# Mutating a minibinder against an HK97 gp10 family phage protein

The target is an HK97 gp10 family phage protein from Limosilactobacillus.

Target sequence: MPNEVKGNLDGMFEKMAKALSRKQRISVNKAGMKPYKEEFTKNFKESFREGKGESILETLSEHATTGGRVELGFSKKGKKAYLARFHNDGWIPRNQYGGPYKYHPNRVGNEKGLDDSGLPMVPGKHFWEKTNSDASLKEKIRAREIRKYHQILDEKVKGG

Starting binder, the first parent: DDERRTIDLGDGQSVTFSDRELDELEAEVERLARRSPRGAWYIRRRLSRFRRFRRRFRSGSMSPASGAAFAVAIADLLFLVAALR

Predicted structure:
């Protein structure tokens, strides 16, 4: 494995962020959430097209934790929130009695469309994992957070 | 061992860095300057500002306004590393 130690620059930014008030930390983290939400929305839309009725994507929301982190997720109040999980993770089609089909109900695109047990499955699209593993996005998020931090500190310098 | 330096930001806020951390940031920015000939002038100007504040910080205490300005200089270098890799 390559050596990952190159200097602890994320640690330096984390120290600077921890020196801020909770309100200021939320501001910084919200700035980073903007490029994340954009890329997640793109990856979600590339994975499938929503049908009519309640939009899964419109239930996407940000919330701040008590610790000052900002999280992104689908509202559990939406009836279709469970569909986002199925499309991300994959699922096994079930007959009207809750059992698997004897025959493949839809032949699906990876190899045989079968799970490890040989049963038909719909493969997941993994749009959360695609977004979370995107290294260039991680750098964009960091850049936006640092820019917001810079603005907060500039106000202290100008007002001081 | 490493000296630790606390930068007072005012309003009861502060941040502490070791000389090792500041040296590592400086080295990474220098590496960027060597690999980015078009941007080297811009990068070195920001690095020079950081070094000026770092020297002032070593020679004595800084007011909260000067501490905030030093933190801005540090943030500028972190931004360069994040943006220009």
């Amino acid at each position: 494995m390559p050596n990952e130690v190159k200097g602890n620059l994320d640690g330096m930014f984390e120290k600077m962020a921890k020196a801020l008030s909770r309100k200021q930390r939320i501001s910084v983290n919200k700035a980073g959430m903007k490029p994340y939400k954009e890329e997640f929305t793109k990856n979600f839309k590339e994975s499938f097209r929503e049908g009519k009725g309640e939009s899964i994507l419109e239930t996407l929301s940000e919330h701040a934790t008590t610790g000052g982190r900002v999280e992104l997720g689908f509202s559990k109040k939406g009836k279709k929130a469970y569909l986002a999980r199925f499309h991300n993770d994959g699922w096994i089609p079930r007959n009207q009695y809750g059992g698997p089909y004897k025959y493949h109900p839809n032949r699906v695109g990876n190899e045989k469309g079968l799970d490890d047990s040989g049963l038909p499955m719909v493969p997941g699209k993994h749009f959360w994992e695609k977004t979370n593993s995107d290294a260039s996005l991680k750098e964009k998020i960091r850049a936006r957070e640092i820019r917001k931090y810079h603005q907060i500190l500039d106000e202290k310098v100008k007002g001081g | 061992d490493d000296e630790r330096r606390t930068i007072d930001l005012g309003d009861g806020q502060s941040v502490t860095f070791s000389d090792r951390e500041l040296d590592e940031l400086e080295a990474e920015v220098e590496r960027l300057a060597r690999r980015s000939p078009r941007g080297a002038w811009y990068i070195r100007r920001r690095l020079s500002r950081f070094r000026r504040f770092r020297r002032r910080f070593r020679s004595g205490s800084m007011s909260p306004a000067s501490g905030a300005a030093f933190a801005v200089a540090i943030a500028d270098l972190l931004f360069l590393v994040a943006a220009l890799r």

All structures here are computed, so every binding effect is a prediction rather than a measurement.

## p.Leu78Met

Problem: Binder Leu78, in helix 3, rests against target Leu9, Met12 and Phe13. Is weaker binding predicted with methionine here?

Solution: No, better binding is predicted, and this candidate becomes the parent. Met78 keeps those contacts and adds target Met16 and Ile146. Its longer, flexible side chain probably fills this hydrophobic patch more fully.

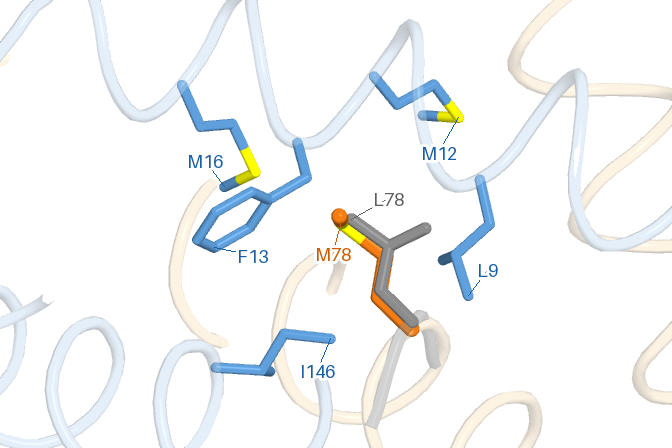
Mutation p.Leu78Met (old side chain gray, new orange) with target Leu9, Met12, Phe13, Met16 and Ile146 (blue). Only one of the repeated predictions is pictured each time, with dashes for its possible hydrogen bonds; only those that persist from model to model count as bonds in the text.

## p.Leu22Met and p.Glu24Lys

Problem: In binder helix 1, Leu22 grazes target Met12 and Glu24 lies against target Asn8. Would these mutations hurt the binder's modelled grip?

Solution: No, predicted binding holds steady, and the parent stays. Met22 remains peripheral. Lys24 hydrogen-bonds to the backbone of target Asn8 while binder Glu21 loses its bond to that residue, perhaps an even trade.

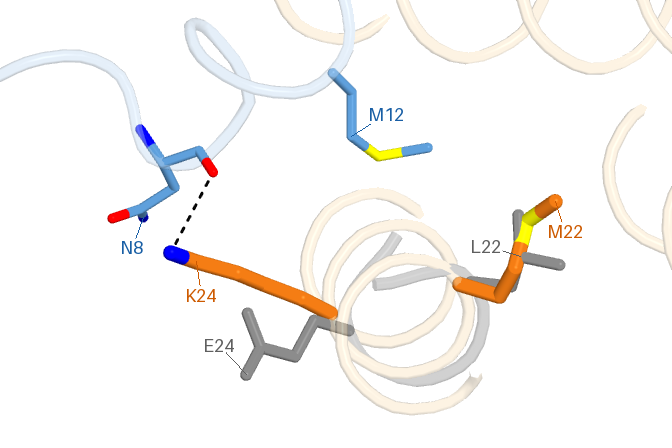
Mutations p.Leu22Met and p.Glu24Lys with target Asn8 and Met12.

## p.Glu21Leu and p.Ala68Gln

Problem: Binder Glu21, in helix 1, contacts target Asn8 and Met12 and forms a salt bridge with Lys15. Binder Ala68, in helix 3, skims target Leu153, Lys156 and Val157. Is this candidate predicted to be a weaker or stronger partner?

Solution: Far weaker, by prediction, and it is dropped. It has no reliable modelled placement, so its contacts are unknown. Losing the salt bridge is a plausible cause, but either mutation could be responsible.

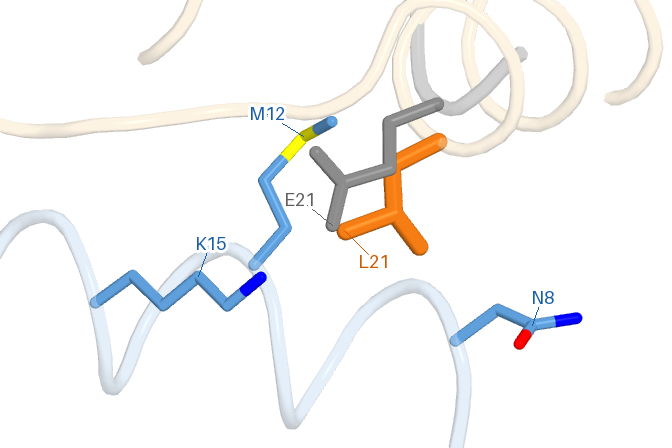
Mutation p.Glu21Leu with target Asn8, Met12 and Lys15.

## p.Ala68Ile and p.Ala82Ile

Problem: In binder helix 3, Ala68 just reaches target Leu153, Lys156 and Val157, while Ala82 meets target Ala143. Would poorer binding be expected with two isoleucines?

Solution: No, better binding is expected, and this becomes the parent. Ile68 settles against the residues alanine only skimmed, and Ile82 adds target Leu9, Glu139 and Arg142. Both probably bury more nonpolar surface, though their contributions cannot be separated.

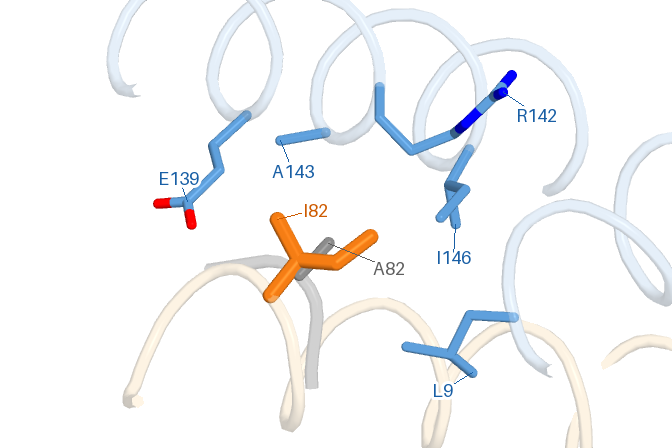
Mutation p.Ala82Ile with target Leu9, Glu139, Arg142, Ala143 and Ile146.

## p.Leu80Ile

Problem: Binder Leu80, in helix 3, has no consistent target contact. Would isoleucine loosen the binder's predicted hold?

Solution: No, binding is expected to hold steady, and the parent is kept. Ile80 also stays clear of the target, which likely explains the indifference.

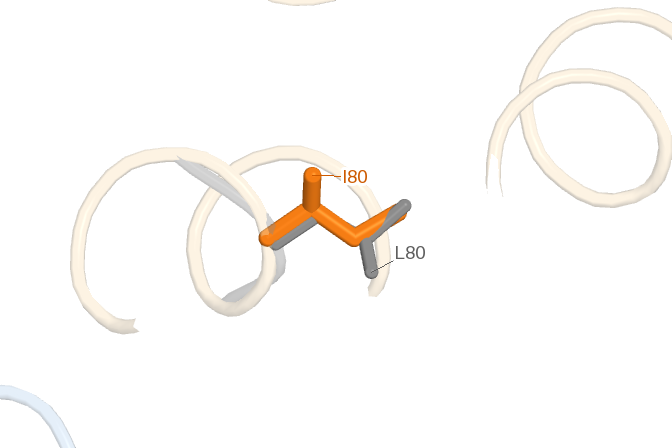
Mutation p.Leu80Ile, with no target residue near enough to draw.

## p.Ala75Gly

Problem: Binder Ala75, in helix 3, lightly touches target Met16, Ile146 and His150. As modelled, does glycine make a weaker or stronger partner?

Solution: Weaker, the prediction suggests, so the parent stays. Gly75 no longer reaches target Met16, and binder Asp76 loses its hydrogen bond to target His150. Removing the methyl group may leave a gap and loosen the helix.

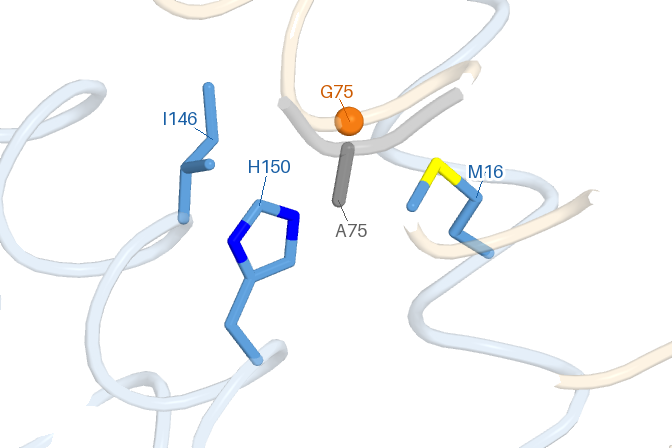
Mutation p.Ala75Gly with target Met16, Ile146 and His150.

## p.Asp11Tyr and p.Val15Gln

Problem: Binder Asp11, in a loop, forms a salt bridge with target Lys156. Binder Val15, in strand 2, lies against target Lys15 and Met16. Would this candidate be expected to bind less well?

Solution: Yes, much weaker binding is expected, and it is discarded. Tyr11 only brushes target Lys156, and Gln15 makes faint contacts. The lost charge pair and poorer nonpolar packing could both contribute.

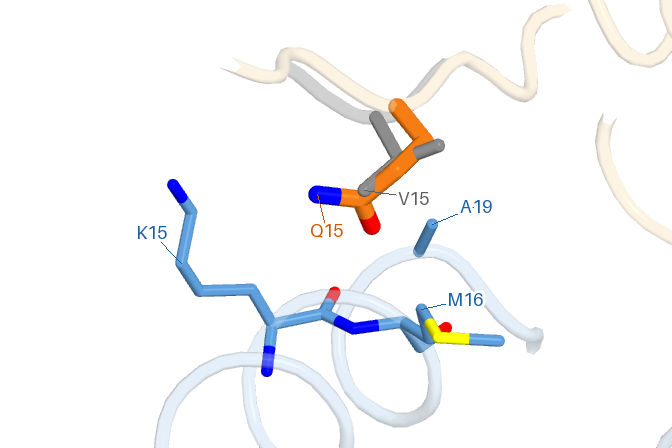
Mutation p.Val15Gln with target Lys15, Met16 and Ala19.

## p.Glu24Asp

Problem: In the current parent, Glu24 of helix 1 hydrogen-bonds to target Asn3 and Asn8. Would aspartate hurt the predicted grip?

Solution: No, computed binding is comparable, and the parent remains. The shorter Asp24 loses both bonds and hardly reaches target Asn8, suggesting that these bonds add little.

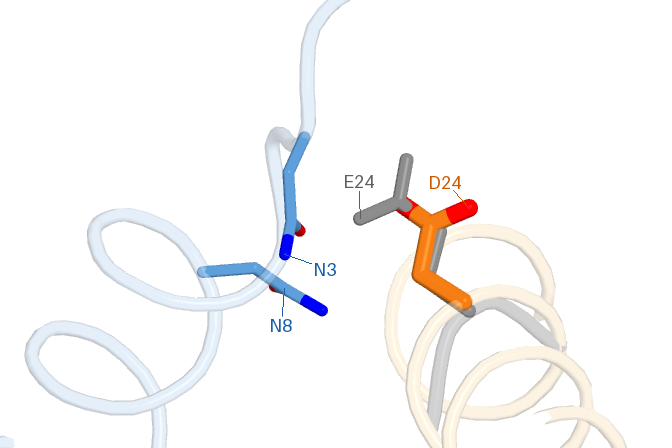
Mutation p.Glu24Asp with target Asn3 and Asn8.

## p.Arg85Gly

Problem: Arg85, the binder's last residue, forms a salt bridge with target Glu139. Is the glycine candidate predicted to be weaker or stronger?

Solution: Apparently neither, as modelled, so the parent stands. Gly85 gives up the bridge and merely grazes target Lys6. A charge pair at a chain end may be too mobile to matter much.

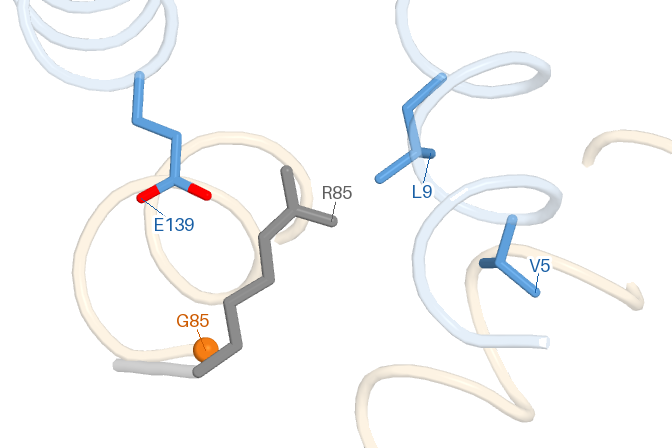
Mutation p.Arg85Gly with target Val5, Leu9 and Glu139.

## p.Glu21Asp and p.Leu22Gln

Problem: In binder helix 1, Glu21 pairs with target Lys15 and rests on target Met12, which binder Leu22 brushes. Would weaker binding be expected from these mutations?

Solution: No, comparable binding is expected, and the parent is retained. Asp21 keeps both contacts and adds a backbone hydrogen bond with target Asn8, while Gln22 has no lasting contact. Preserving the negative charge probably makes the shortening tolerable.

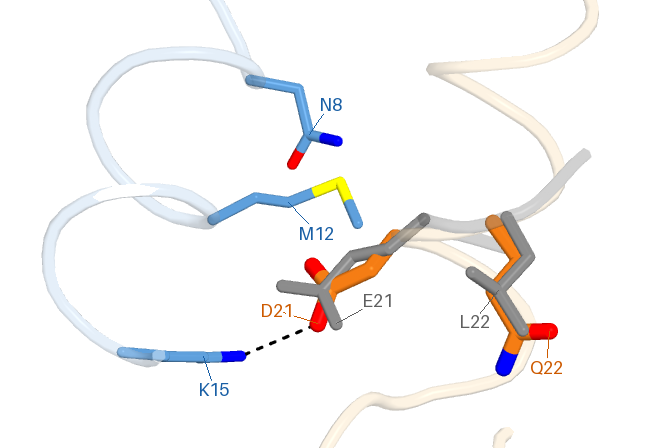
Mutations p.Glu21Asp and p.Leu22Gln with target Asn8, Met12 and Lys15.

## p.Thr16Trp and p.Ala75Lys

Problem: Binder Thr16, in strand 2, makes a backbone hydrogen bond with target Lys15. Binder Ala75 skims target Met16, Ile146 and His150. Would larger residues hurt the modelled grip?

Solution: Yes, predicted binding weakens, and neither mutation is kept. Trp16 trades its bond for packing. Lys75 presses on all three target neighbors and hydrogen-bonds to His150, but binder Val15 loses contact with target Met16. Burying lysine's charge may cost more than the contacts repay, though tryptophan could share the blame.

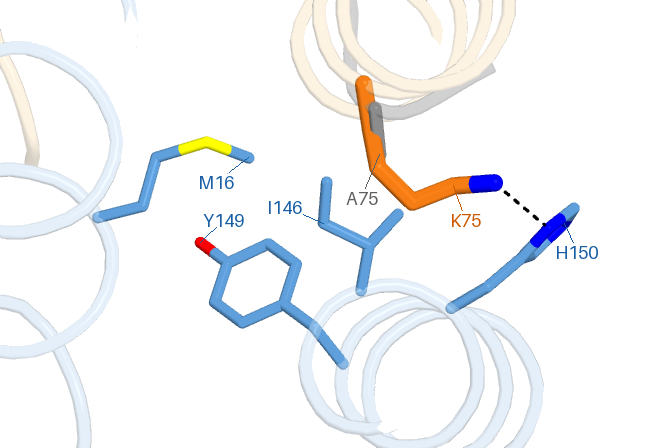
Mutation p.Ala75Lys with target Met16, Ile146, Tyr149 and His150.

## p.Asp8Pro and p.Leu25Gln

Problem: Binder Asp8, in strand 1, has no stable target contact. Binder Leu25, in helix 1, now only grazes target Asn8, Leu9 and Met12. Is this candidate modelled as a weaker or stronger partner?

Solution: Stronger, by prediction, and it becomes the parent. Gln25 sits against target Met12, Pro8 stays off the interface, and binder Ala71 regains packing against target Leu153. The binder may seat differently, but the contacts do not clearly explain the gain or single out either mutation.

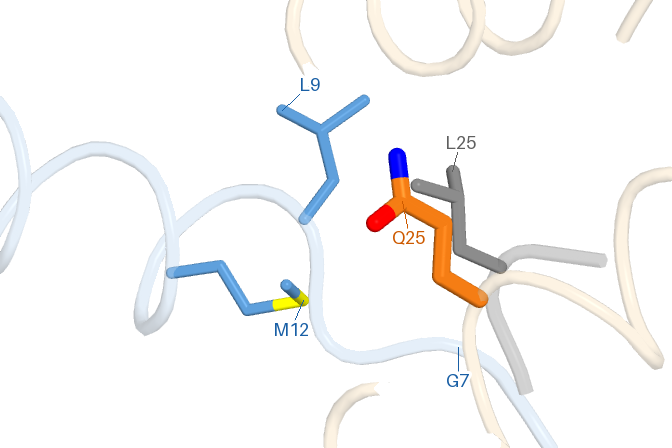
Mutation p.Leu25Gln with target Gly7, Leu9 and Met12.

## p.Glu21Gln and p.Ile82Val

Problem: Binder Glu21 touches target Met12 and pairs with Lys15. Binder Ile82 contacts target Leu9, Arg142 and Ala143. Would poorer binding be expected with glutamine and valine?

Solution: Yes, far weaker binding is predicted, and the parent stays. Modelling yields no trustworthy bound arrangement. As with leucine, and unlike aspartate, position 21 loses its charge, which may be the cause, although the smaller Val82 cannot be excluded.

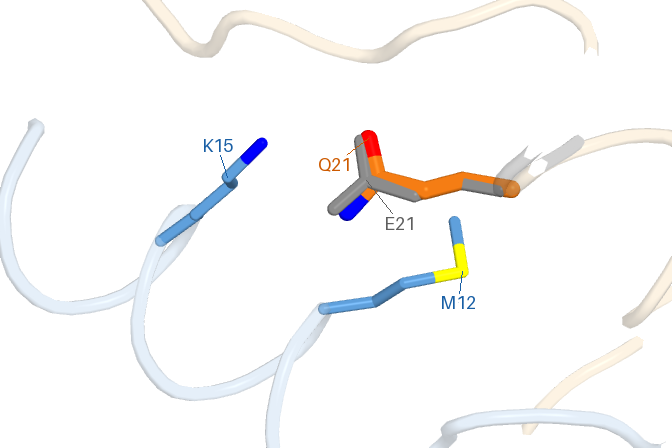
Mutation p.Glu21Gln, laid onto the parent's pose, with target Met12 and Lys15.

## p.Ile82Arg

Problem: Binder Ile82, late in helix 3, nestles among target Leu9, Arg142 and Ala143. Would arginine weaken the binder's computed hold?

Solution: Yes, weaker binding is predicted, so isoleucine stays. Arg82 forms salt bridges with target Asp10 and Glu139, but leaves target Leu9 and sits near the positive Arg142. Repulsion and lost hydrophobic contact likely outweigh the bridges.

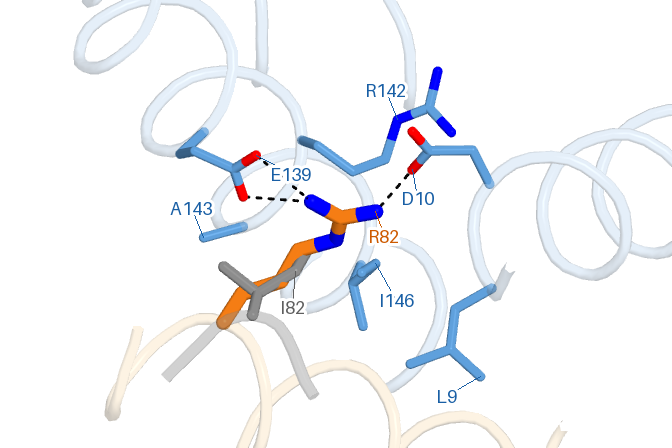
Mutation p.Ile82Arg with target Leu9, Asp10, Glu139, Arg142, Ala143 and Ile146.

## p.Thr16Lys and p.Val81Leu

Problem: Binder Thr16 has a backbone hydrogen bond with target Lys15, and binder Val81, in helix 3, touches target Leu9. Is this candidate expected to be weaker or stronger?

Solution: Neither, by prediction, and the parent is unchanged. Both contacts persist, probably because a backbone bond needs no particular side chain and leucine remains hydrophobic.

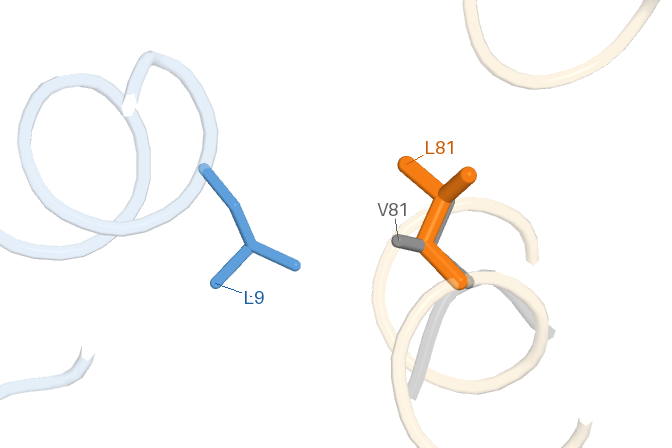
Mutation p.Val81Leu with target Leu9.

## p.Phe17Asn and p.Ala71Ser

Problem: Binder Phe17, in strand 2, covers target Met12, Lys15 and Met16. Binder Ala71, in helix 3, meets target Leu153. Is poorer binding predicted with polar replacements?

Solution: Yes, weaker binding is expected, and the candidate is set aside. Asn17 and Ser71 make only glancing contacts, and binder Val15 and Glu21 lose some packing. Reduced hydrophobic coverage is the likely cause, though neither mutation is tested alone.

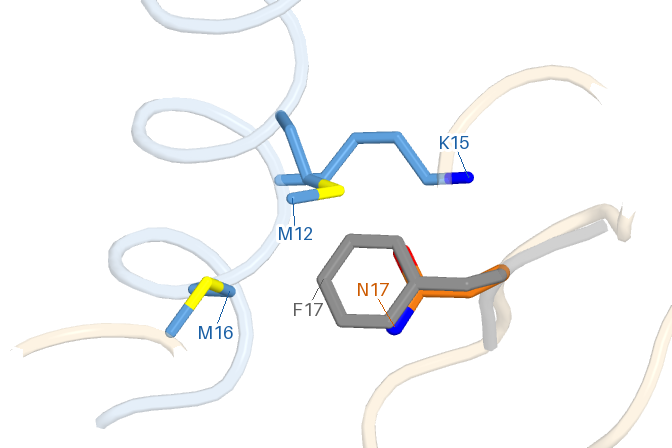
Mutation p.Phe17Asn with target Met12, Lys15 and Met16.

## What this target wants from a binder

The best design carries p.Asp8Pro, p.Leu25Gln, p.Ala68Ile, p.Leu78Met and p.Ala82Ile. It is predicted to bind far better than the starting binder, with a confidently modelled interface.

Final sequence: DDERRTIPLGDGQSVTFSDRELDEQEAEVERLARRSPRGAWYIRRRLSRFRRFRRRFRSGSMSPASGIAFAVAIADLMFLVIALR

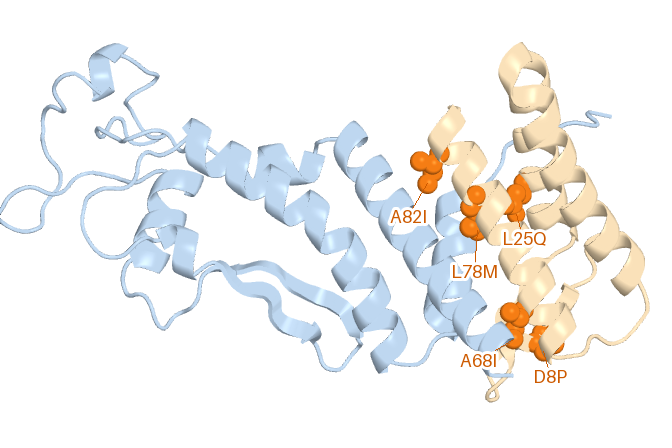
The final complex, with the target pale blue, the binder pale orange and the mutated side chains as orange spheres.

The predictions favor a hydrophobic face on binder helix 3: flexible methionine at 78 against target Leu9, Met12, Phe13 and Met16, flanked by isoleucines at 68 and 82, with small alanines at 71 and 75. On binder strand 2, they favor nonpolar Val15 and Phe17 over target Lys15 and Met16. Binder Pro8 and Gln25 are favored as a pair, for unclear reasons.

They also favor acidic residues at binder positions 21 and 11, facing target Lys15 and Lys156 respectively, although that evidence comes from paired mutations. Binder positions 22, 24, 80, 81 and 85 tolerate the replacements tried.

The predictions argue against neutralizing binder position 21, placing glycine or lysine at 75, and putting polar or charged residues on the hydrophobic face, even where they add hydrogen bonds or salt bridges.